Engineer: The target is small nuclear ribonucleoprotein Sm D2 from Mesangiospermae: MMSVKNNTQVLINCRNNKKLLGRVRAFDRHCNMVLENVREMWTEIPKTGRGKKKALPVNKDRFISKMFLRGDSVIIVLRNPK

The starting antibody Fv, numbered sequentially along each chain, is: VH: QVQLVQSGAEVKKPGASVKVSCKGSGYTFTRYYIHWVRQAPGQRLEWIGEIFPADGFTYYNQKFKGRVTLTVDISASTAYMELSSLRSEDTAVYYCARASFSIKSLDTLLVWGQGTLVTVSS VL: DVVMTQSPLSLPVTPGEPASISCRSSQSLLLPGLGSGLNWYLQKPGQSPQLLIYGASNRFSGVPDRFSGSGSGTDFTLKISRVEAEDVGVYYCMQGYEEPYTFGQGTKVEIK

Computed backbone of the complex, before any changes:
Amino acid sequence: MMSVKNNTQVLINCRNNKKLLGRVRAFDRHCNMVLENVREMWTEIPKTGRGKKKALPVNKDRFISKMFLRGDSVIIVLRNPK
Amino acid sequence: QVQLVQSGAEVKKPGASVKVSCKGSGYTFTRYYIHWVRQAPGQRLEWIGEIFPADGFTYYNQKFKGRVTLTVDISASTAYMELSSLRSEDTAVYYCARASFSIKSLDTLLVWGQGTLVTVSS
Amino acid sequence: DVVMTQSPLSLPVTPGEPASISCRSSQSLLLPGLGSGLNWYLQKPGQSPQLLIYGASNRFSGVPDRFSGSGSGTDFTLKISRVEAEDVGVYYCMQGYEEPYTFGQGTKVEIK
């Protein structure tokens, strides 16, 4: 588990294939955390009607001002990602 | 015992700057946000901004952006608030406060400094 | 900015009687999974503010059980079941969910 005491900006890979870029406001020893100013990012592949061709991936994001993140949803936490 | 001790009262003229210090003791200074709040005579508390000592991250109330600067000296366990281009309306008691970093008490101001009176008069 | 509105602004009480203070926010303070980001502070005469209630309803350590907080979303209440002389001061609600953090106008509680 990465320590957040020296930096509050984190990039988090979550088990639902979403990435979160945000600032840590609170955490506990189980990596439950509260994040703020979060950019949530993911990729979708649109369903095609039928046939053989595949749609191209579409990158999505949204802004979340403050959120609770369960530690069991976290794969990797990268502090100070830029 | 966790404490925040602030610098003494200041009298300033309009257009000057003031720098208020806030020394923390009894805890690991780098682990907690320090917030600044002011209270003009007879007015409500007004949030100025916050700083995270470990990385220097700041966020300012837009009302003060451009005039306020928050800094820290980690080796001295001291936070500073500098407010420039002072006006008579800036006359207030200025507080520093240490925030909780706990999920249960998110963004609560648990420990407050004693306050620093800044008087701006011509 | 989230506007916090308290009522009443002045509350004279007789010792031993109950007191009730209302706080409303201009938008919901709920964060799913965390409850409401509403805190109550008491500023006694000549002192810095001190925390009474966090998360709308949780008493901070050492706060007497005559203090209780309730409410969710946009409407919140602080109750003092039996006011004592030491409870005199100005009570503030504060939202801590969205920057800039904001306070209510304050409610001055005094013995009449």

Analyst: All structures and binding changes discussed here are computational predictions rather than measurements.

Engineer: Can you tell me whether VH S102I improves or worsens binding?

Analyst: It is predicted to worsen it. A small polar side chain in CDR-H3 becomes branched and hydrophobic, but neither version can be placed reliably on the target, so contacts offer no explanation. The starting design remains the baseline.

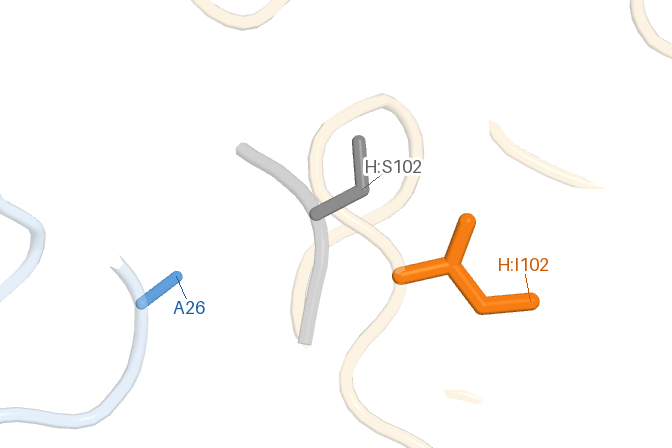
VH S102I is shown with the old side chain in gray, the new one in orange and target A26 in blue. Dashes in these pictures mark polar contacts in a single prediction; some don't hold up in repeat predictions, and the text doesn't count them.

Engineer: What verdict would you give VL Y97L?

Analyst: Favourable; predicted binding goes up. The antibody now has a defined pose, with backbone hydrogen bonding between this CDR-L3 residue and target S65 and K66. The smaller leucine may let the loop settle where tyrosine does not. This becomes the baseline.

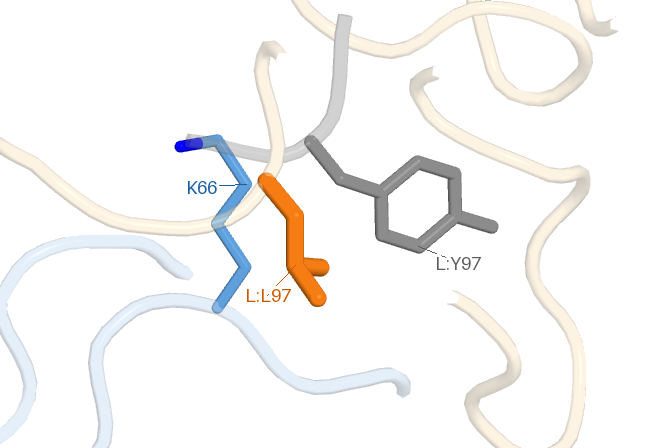
VL Y97L is shown beside target K66.

Engineer: What's VH F101N likely to do to binding?

Analyst: Likely enhance it, the model says, so it is carried forward. The CDR-H3 phenylalanine rests against target V4, R25 and V34, whereas asparagine only grazes A26. The pose shifts: VH E50 gains a salt bridge to target R25, and VH I103 meets target A26 and F27. Some packing elsewhere is lost, but so is a close approach between two acids, VH D107 and target E36. Removing the ring may permit a better overall fit.

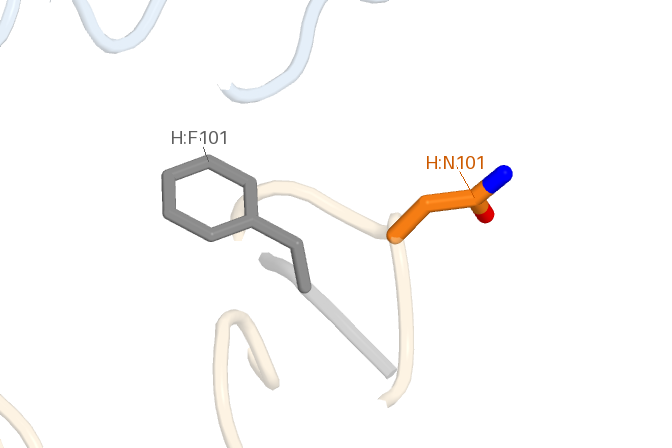
VH F101N is shown with the old binder laid onto the new pose.

Engineer: After VH F57M, how well does the antibody bind?

Analyst: About as well as before, by prediction. Both side chains lie against target R23 from CDR-H2, suggesting that this contact needs no aromatic ring. The baseline stays.

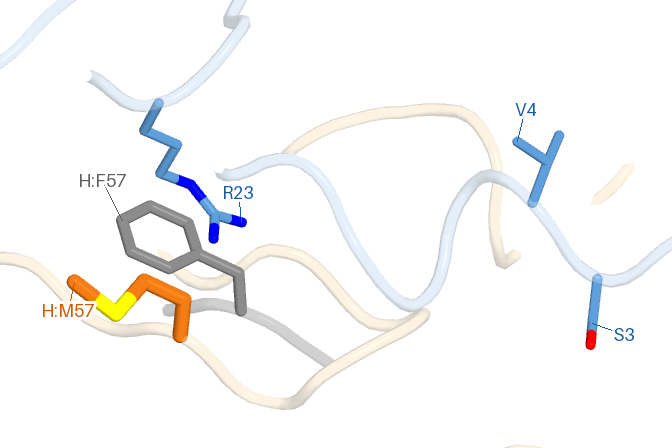
VH F57M is shown with target S3, V4 and R23.

Engineer: Is VL L34I an upgrade or a downgrade?

Analyst: Neither; a predicted sideways move, so the baseline keeps leucine. Either isomer gives CDR-L1 a hydrophobic contact with target F68. VL L31 loses its own contact with that ring, at no evident cost.

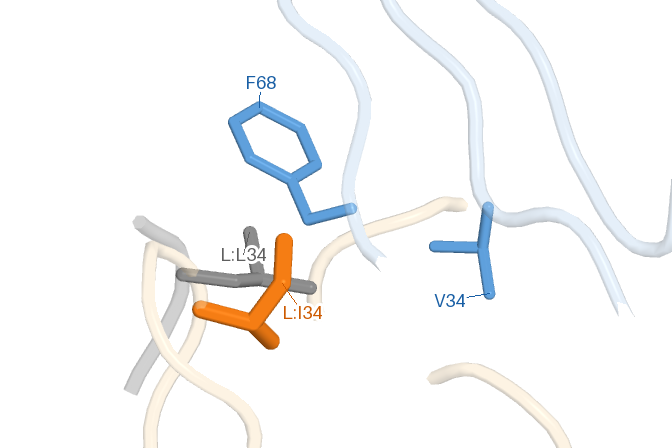
VL L34I is shown with target V34 and F68.

Engineer: Does VH Y33K improve or worsen binding?

Analyst: It greatly worsens predicted binding and is dropped. The CDR-H1 tyrosine hydrogen-bonds to target R23 and R25 and leans against R25. With lysine, no reliable pose remains. Plausibly, losing the ring and hydroxyl while bringing a positive charge toward two arginines disrupts the site.

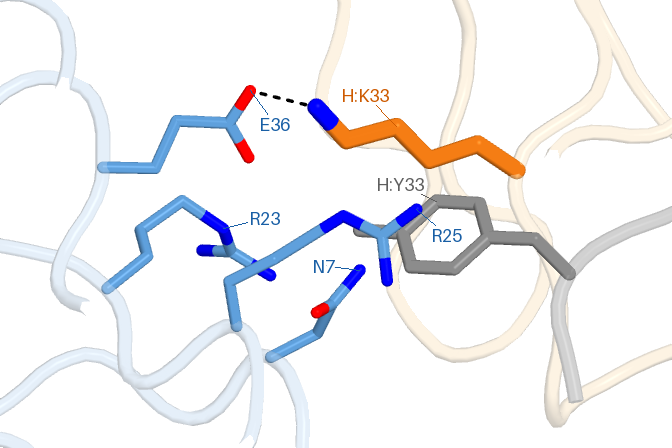
VH Y33K is shown with target N7, R23, R25 and E36.

Engineer: What's your verdict on VL G33I?

Analyst: Unfavourable; modelled binding goes down, and the baseline stands. This CDR-L1 glycine just brushes target F68. Isoleucine makes fuller contact, and VL L34 reaches target V34, but VL L31 loses target M67 and F68. The added bulk may displace a useful neighbour, or the loop may need glycine's flexibility.

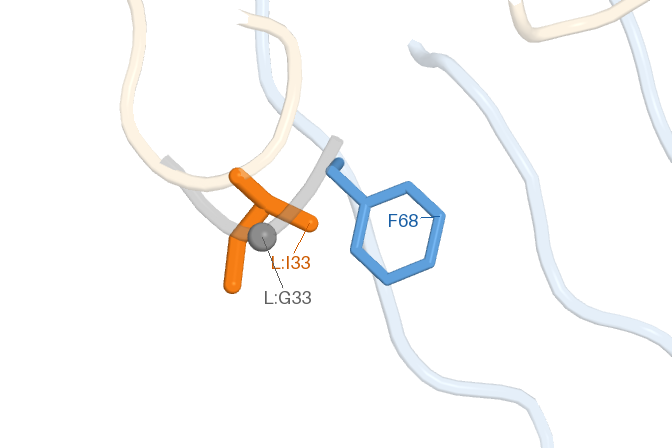
VL G33I is shown beside target F68.

Engineer: What's VH F57V likely to do?

Analyst: Likely nothing to predicted binding. Valine still touches target R23, so a smaller hydrophobic side chain seems sufficient. VH Y59 gains a hydrogen bond and packing with target E36, without a net benefit. The baseline keeps phenylalanine.

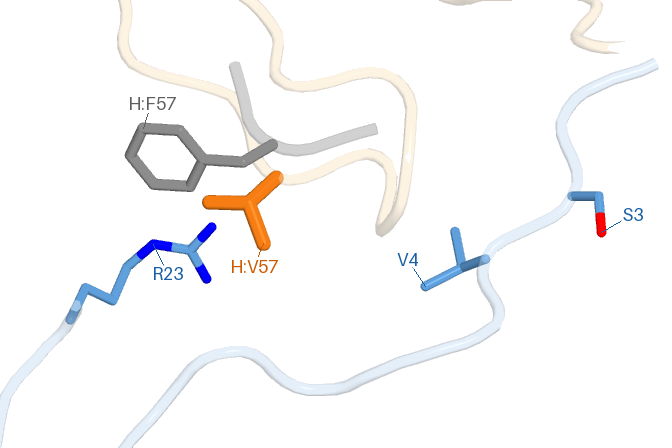
VH F57V is shown with target S3, V4 and R23.

Engineer: How well does it bind after VL L31M?

Analyst: It is expected to bind about as well as the baseline, which stays. Like leucine, methionine at this CDR-L1 position covers target V34, K66, M67 and F68. That largely nonpolar patch appears to accept either.

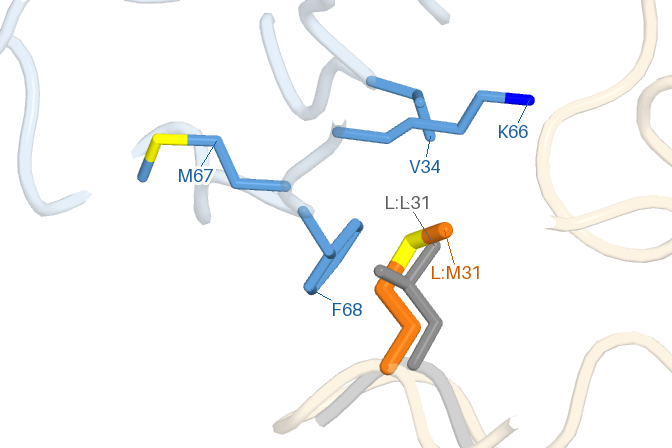
VL L31M is shown with target V34, K66, M67 and F68.

Engineer: For binding, is VH F52E an upgrade or a downgrade?

Analyst: A predicted downgrade, so it is set aside. The CDR-H2 phenylalanine has only glancing contact with target R23, while glutamate forms a salt bridge to it. However, VL Y101 loses its hydrogen bond to target R25. The new bridge may not repay that loss, especially as VH D55 can already pair with the same arginine, target R23.

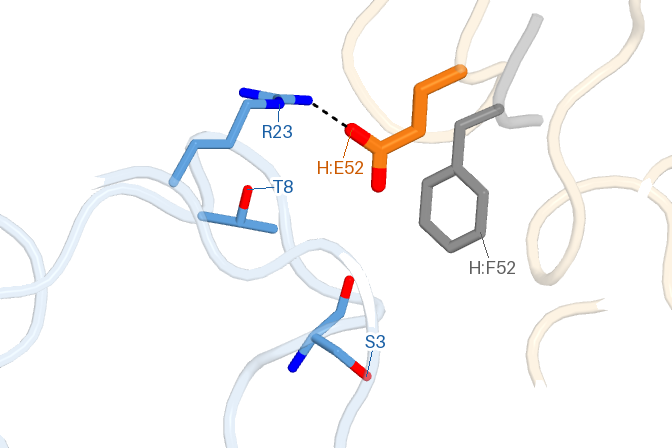
VH F52E is shown with target S3, T8 and R23.

Engineer: Can you tell me whether VL E99K improves or worsens binding?

Analyst: It improves computed binding and joins the baseline. The CDR-L3 glutamate bridges to target R25 but sits near the like charge of target E36. Lysine reverses this, pairing with E36 while sitting near R25. The trade may pay because VH E50 already serves that arginine. A hydrogen bond to target K66 also passes from VL Y101 to the VL G96 backbone, though that backbone bond appears in neutral and unfavourable rounds too.

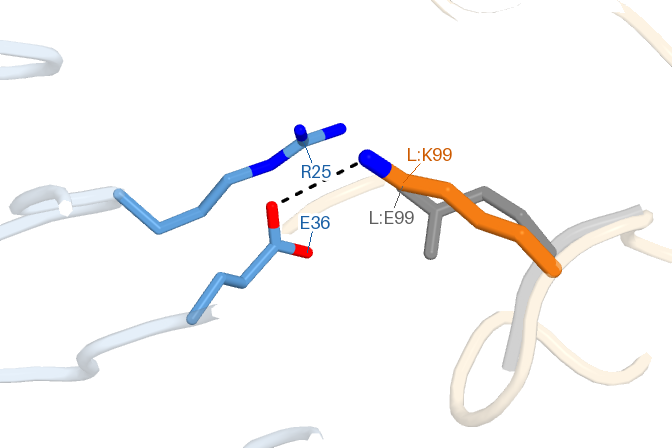
VL E99K is shown with target R25 and E36.

Engineer: What verdict does VL S36N get?

Analyst: Neutral; predicted binding is flat. Neither polar side chain makes lasting contact with the target from this CDR-L1 position. VH I103 loses contact with target F27 and D28 without an apparent penalty. The baseline is unchanged.

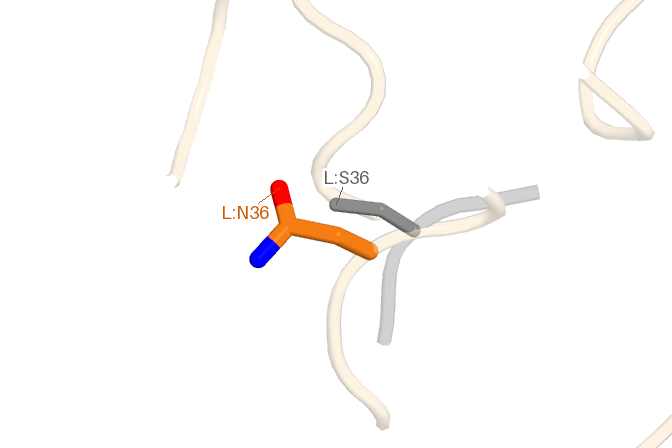
VL S36N is shown in close-up.

Engineer: What's VH L106E likely to do to binding?

Analyst: It is predicted to enhance it, and becomes part of the baseline. Glutamate keeps the CDR-H3 leucine's packing against target R25, A26 and V34, and adds salt bridges to R25 and K66. It also lies near target E36, while VH D107 gives up both its own approach to E36 and its bridge to R25. Glutamate probably suits this spot because its carbon stem can pack while its tip reaches two positive charges.

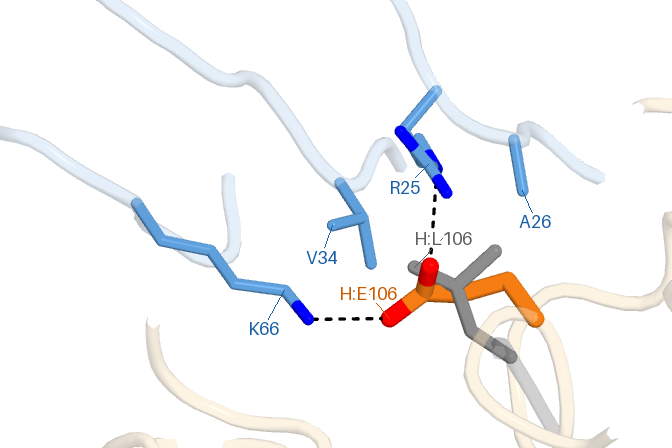
VH L106E is shown with target R25, A26, V34 and K66.

Engineer: After VH G56R, how well does it bind?

Analyst: Probably about as well as before, going by the model. Neither glycine nor the much larger arginine engages the target consistently from this CDR-H2 position, so the mutation seems incidental. It is not kept.

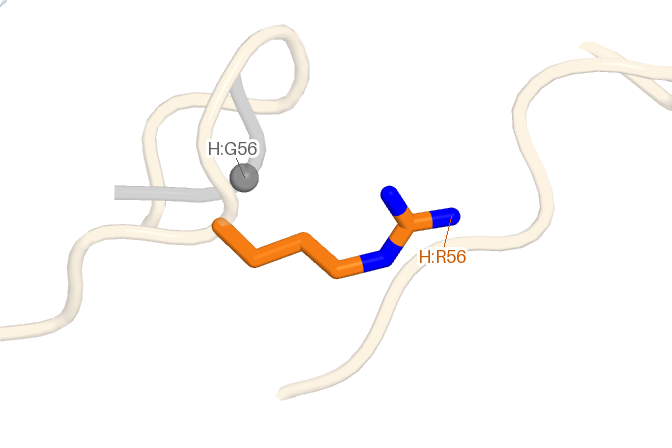
VH G56R is shown in close-up.

Engineer: Is the VH D55Y variant an upgrade or a downgrade?

Analyst: A downgrade in predicted binding, so aspartate stays. This CDR-H2 residue trades a salt bridge with target R23 for packing against N7 and T8. VH F52 gains contacts with target N6 and N7, and VH Y33 switches its hydrogen bond from target R23 to N7. These additions apparently cannot replace the hold on the arginine.

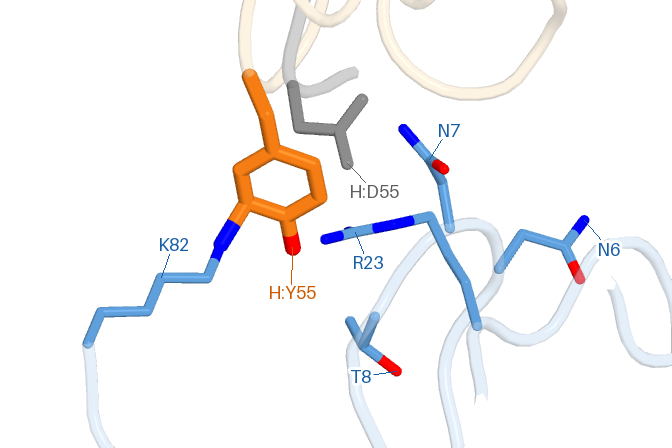
VH D55Y is shown with target N6, N7, T8, R23 and K82.

Engineer: Which design comes out best overall?

Analyst: The one with VH F101N+L106E and VL Y97L+E99K. It is predicted to bind far better than the start, with moderate confidence in its interface: VH: QVQLVQSGAEVKKPGASVKVSCKGSGYTFTRYYIHWVRQAPGQRLEWIGEIFPADGFTYYNQKFKGRVTLTVDISASTAYMELSSLRSEDTAVYYCARASNSIKSEDTLLVWGQGTLVTVSS VL: DVVMTQSPLSLPVTPGEPASISCRSSQSLLLPGLGSGLNWYLQKPGQSPQLLIYGASNRFSGVPDRFSGSGSGTDFTLKISRVEAEDVGVYYCMQGLEKPYTFGQGTKVEIK

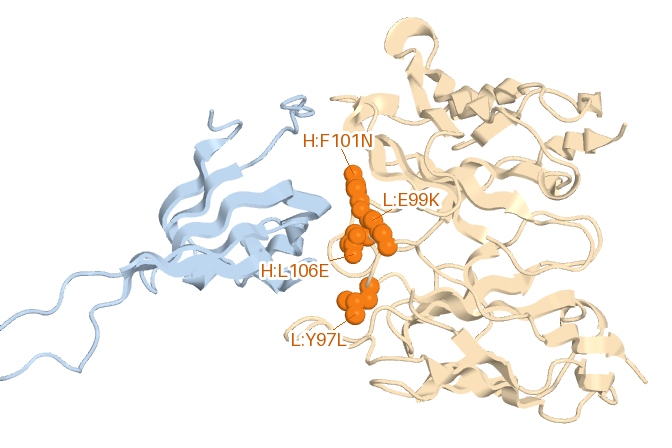
The whole complex is shown with the target in pale blue, the binder in pale orange and the mutated side chains as orange spheres.

Engineer: So what does this target want from a binder?

Analyst: The predictions favour acids and tyrosines around its arginines. Target R23 pairs with VH D55 and hydrogen-bonds to VH Y33. Target R25 pairs with VH E50 and E106, rests against VH Y33 and hydrogen-bonds to VL Y101. Target K66 engages VH E106 and the VL G96 backbone, while target E36 is matched by a positive charge at VL 99.

They also favour hydrophobic cover nearby: VH I103 across target A26, F27, M33, V34 and F68, with VL L31 and L34 around target F68. Those two VL positions and VH 57 tolerate the nonpolar replacements tried. Asparagine at VH 101 and leucine at VL 97 fare better than the original aromatics, perhaps by letting the loops settle.

The predictions argue against lysine at VH 33, tyrosine at VH 55, glutamate at VH 52, and isoleucine at VL 33 or, in the starting design, VH 102. A new contact is best judged alongside what its neighbours lose.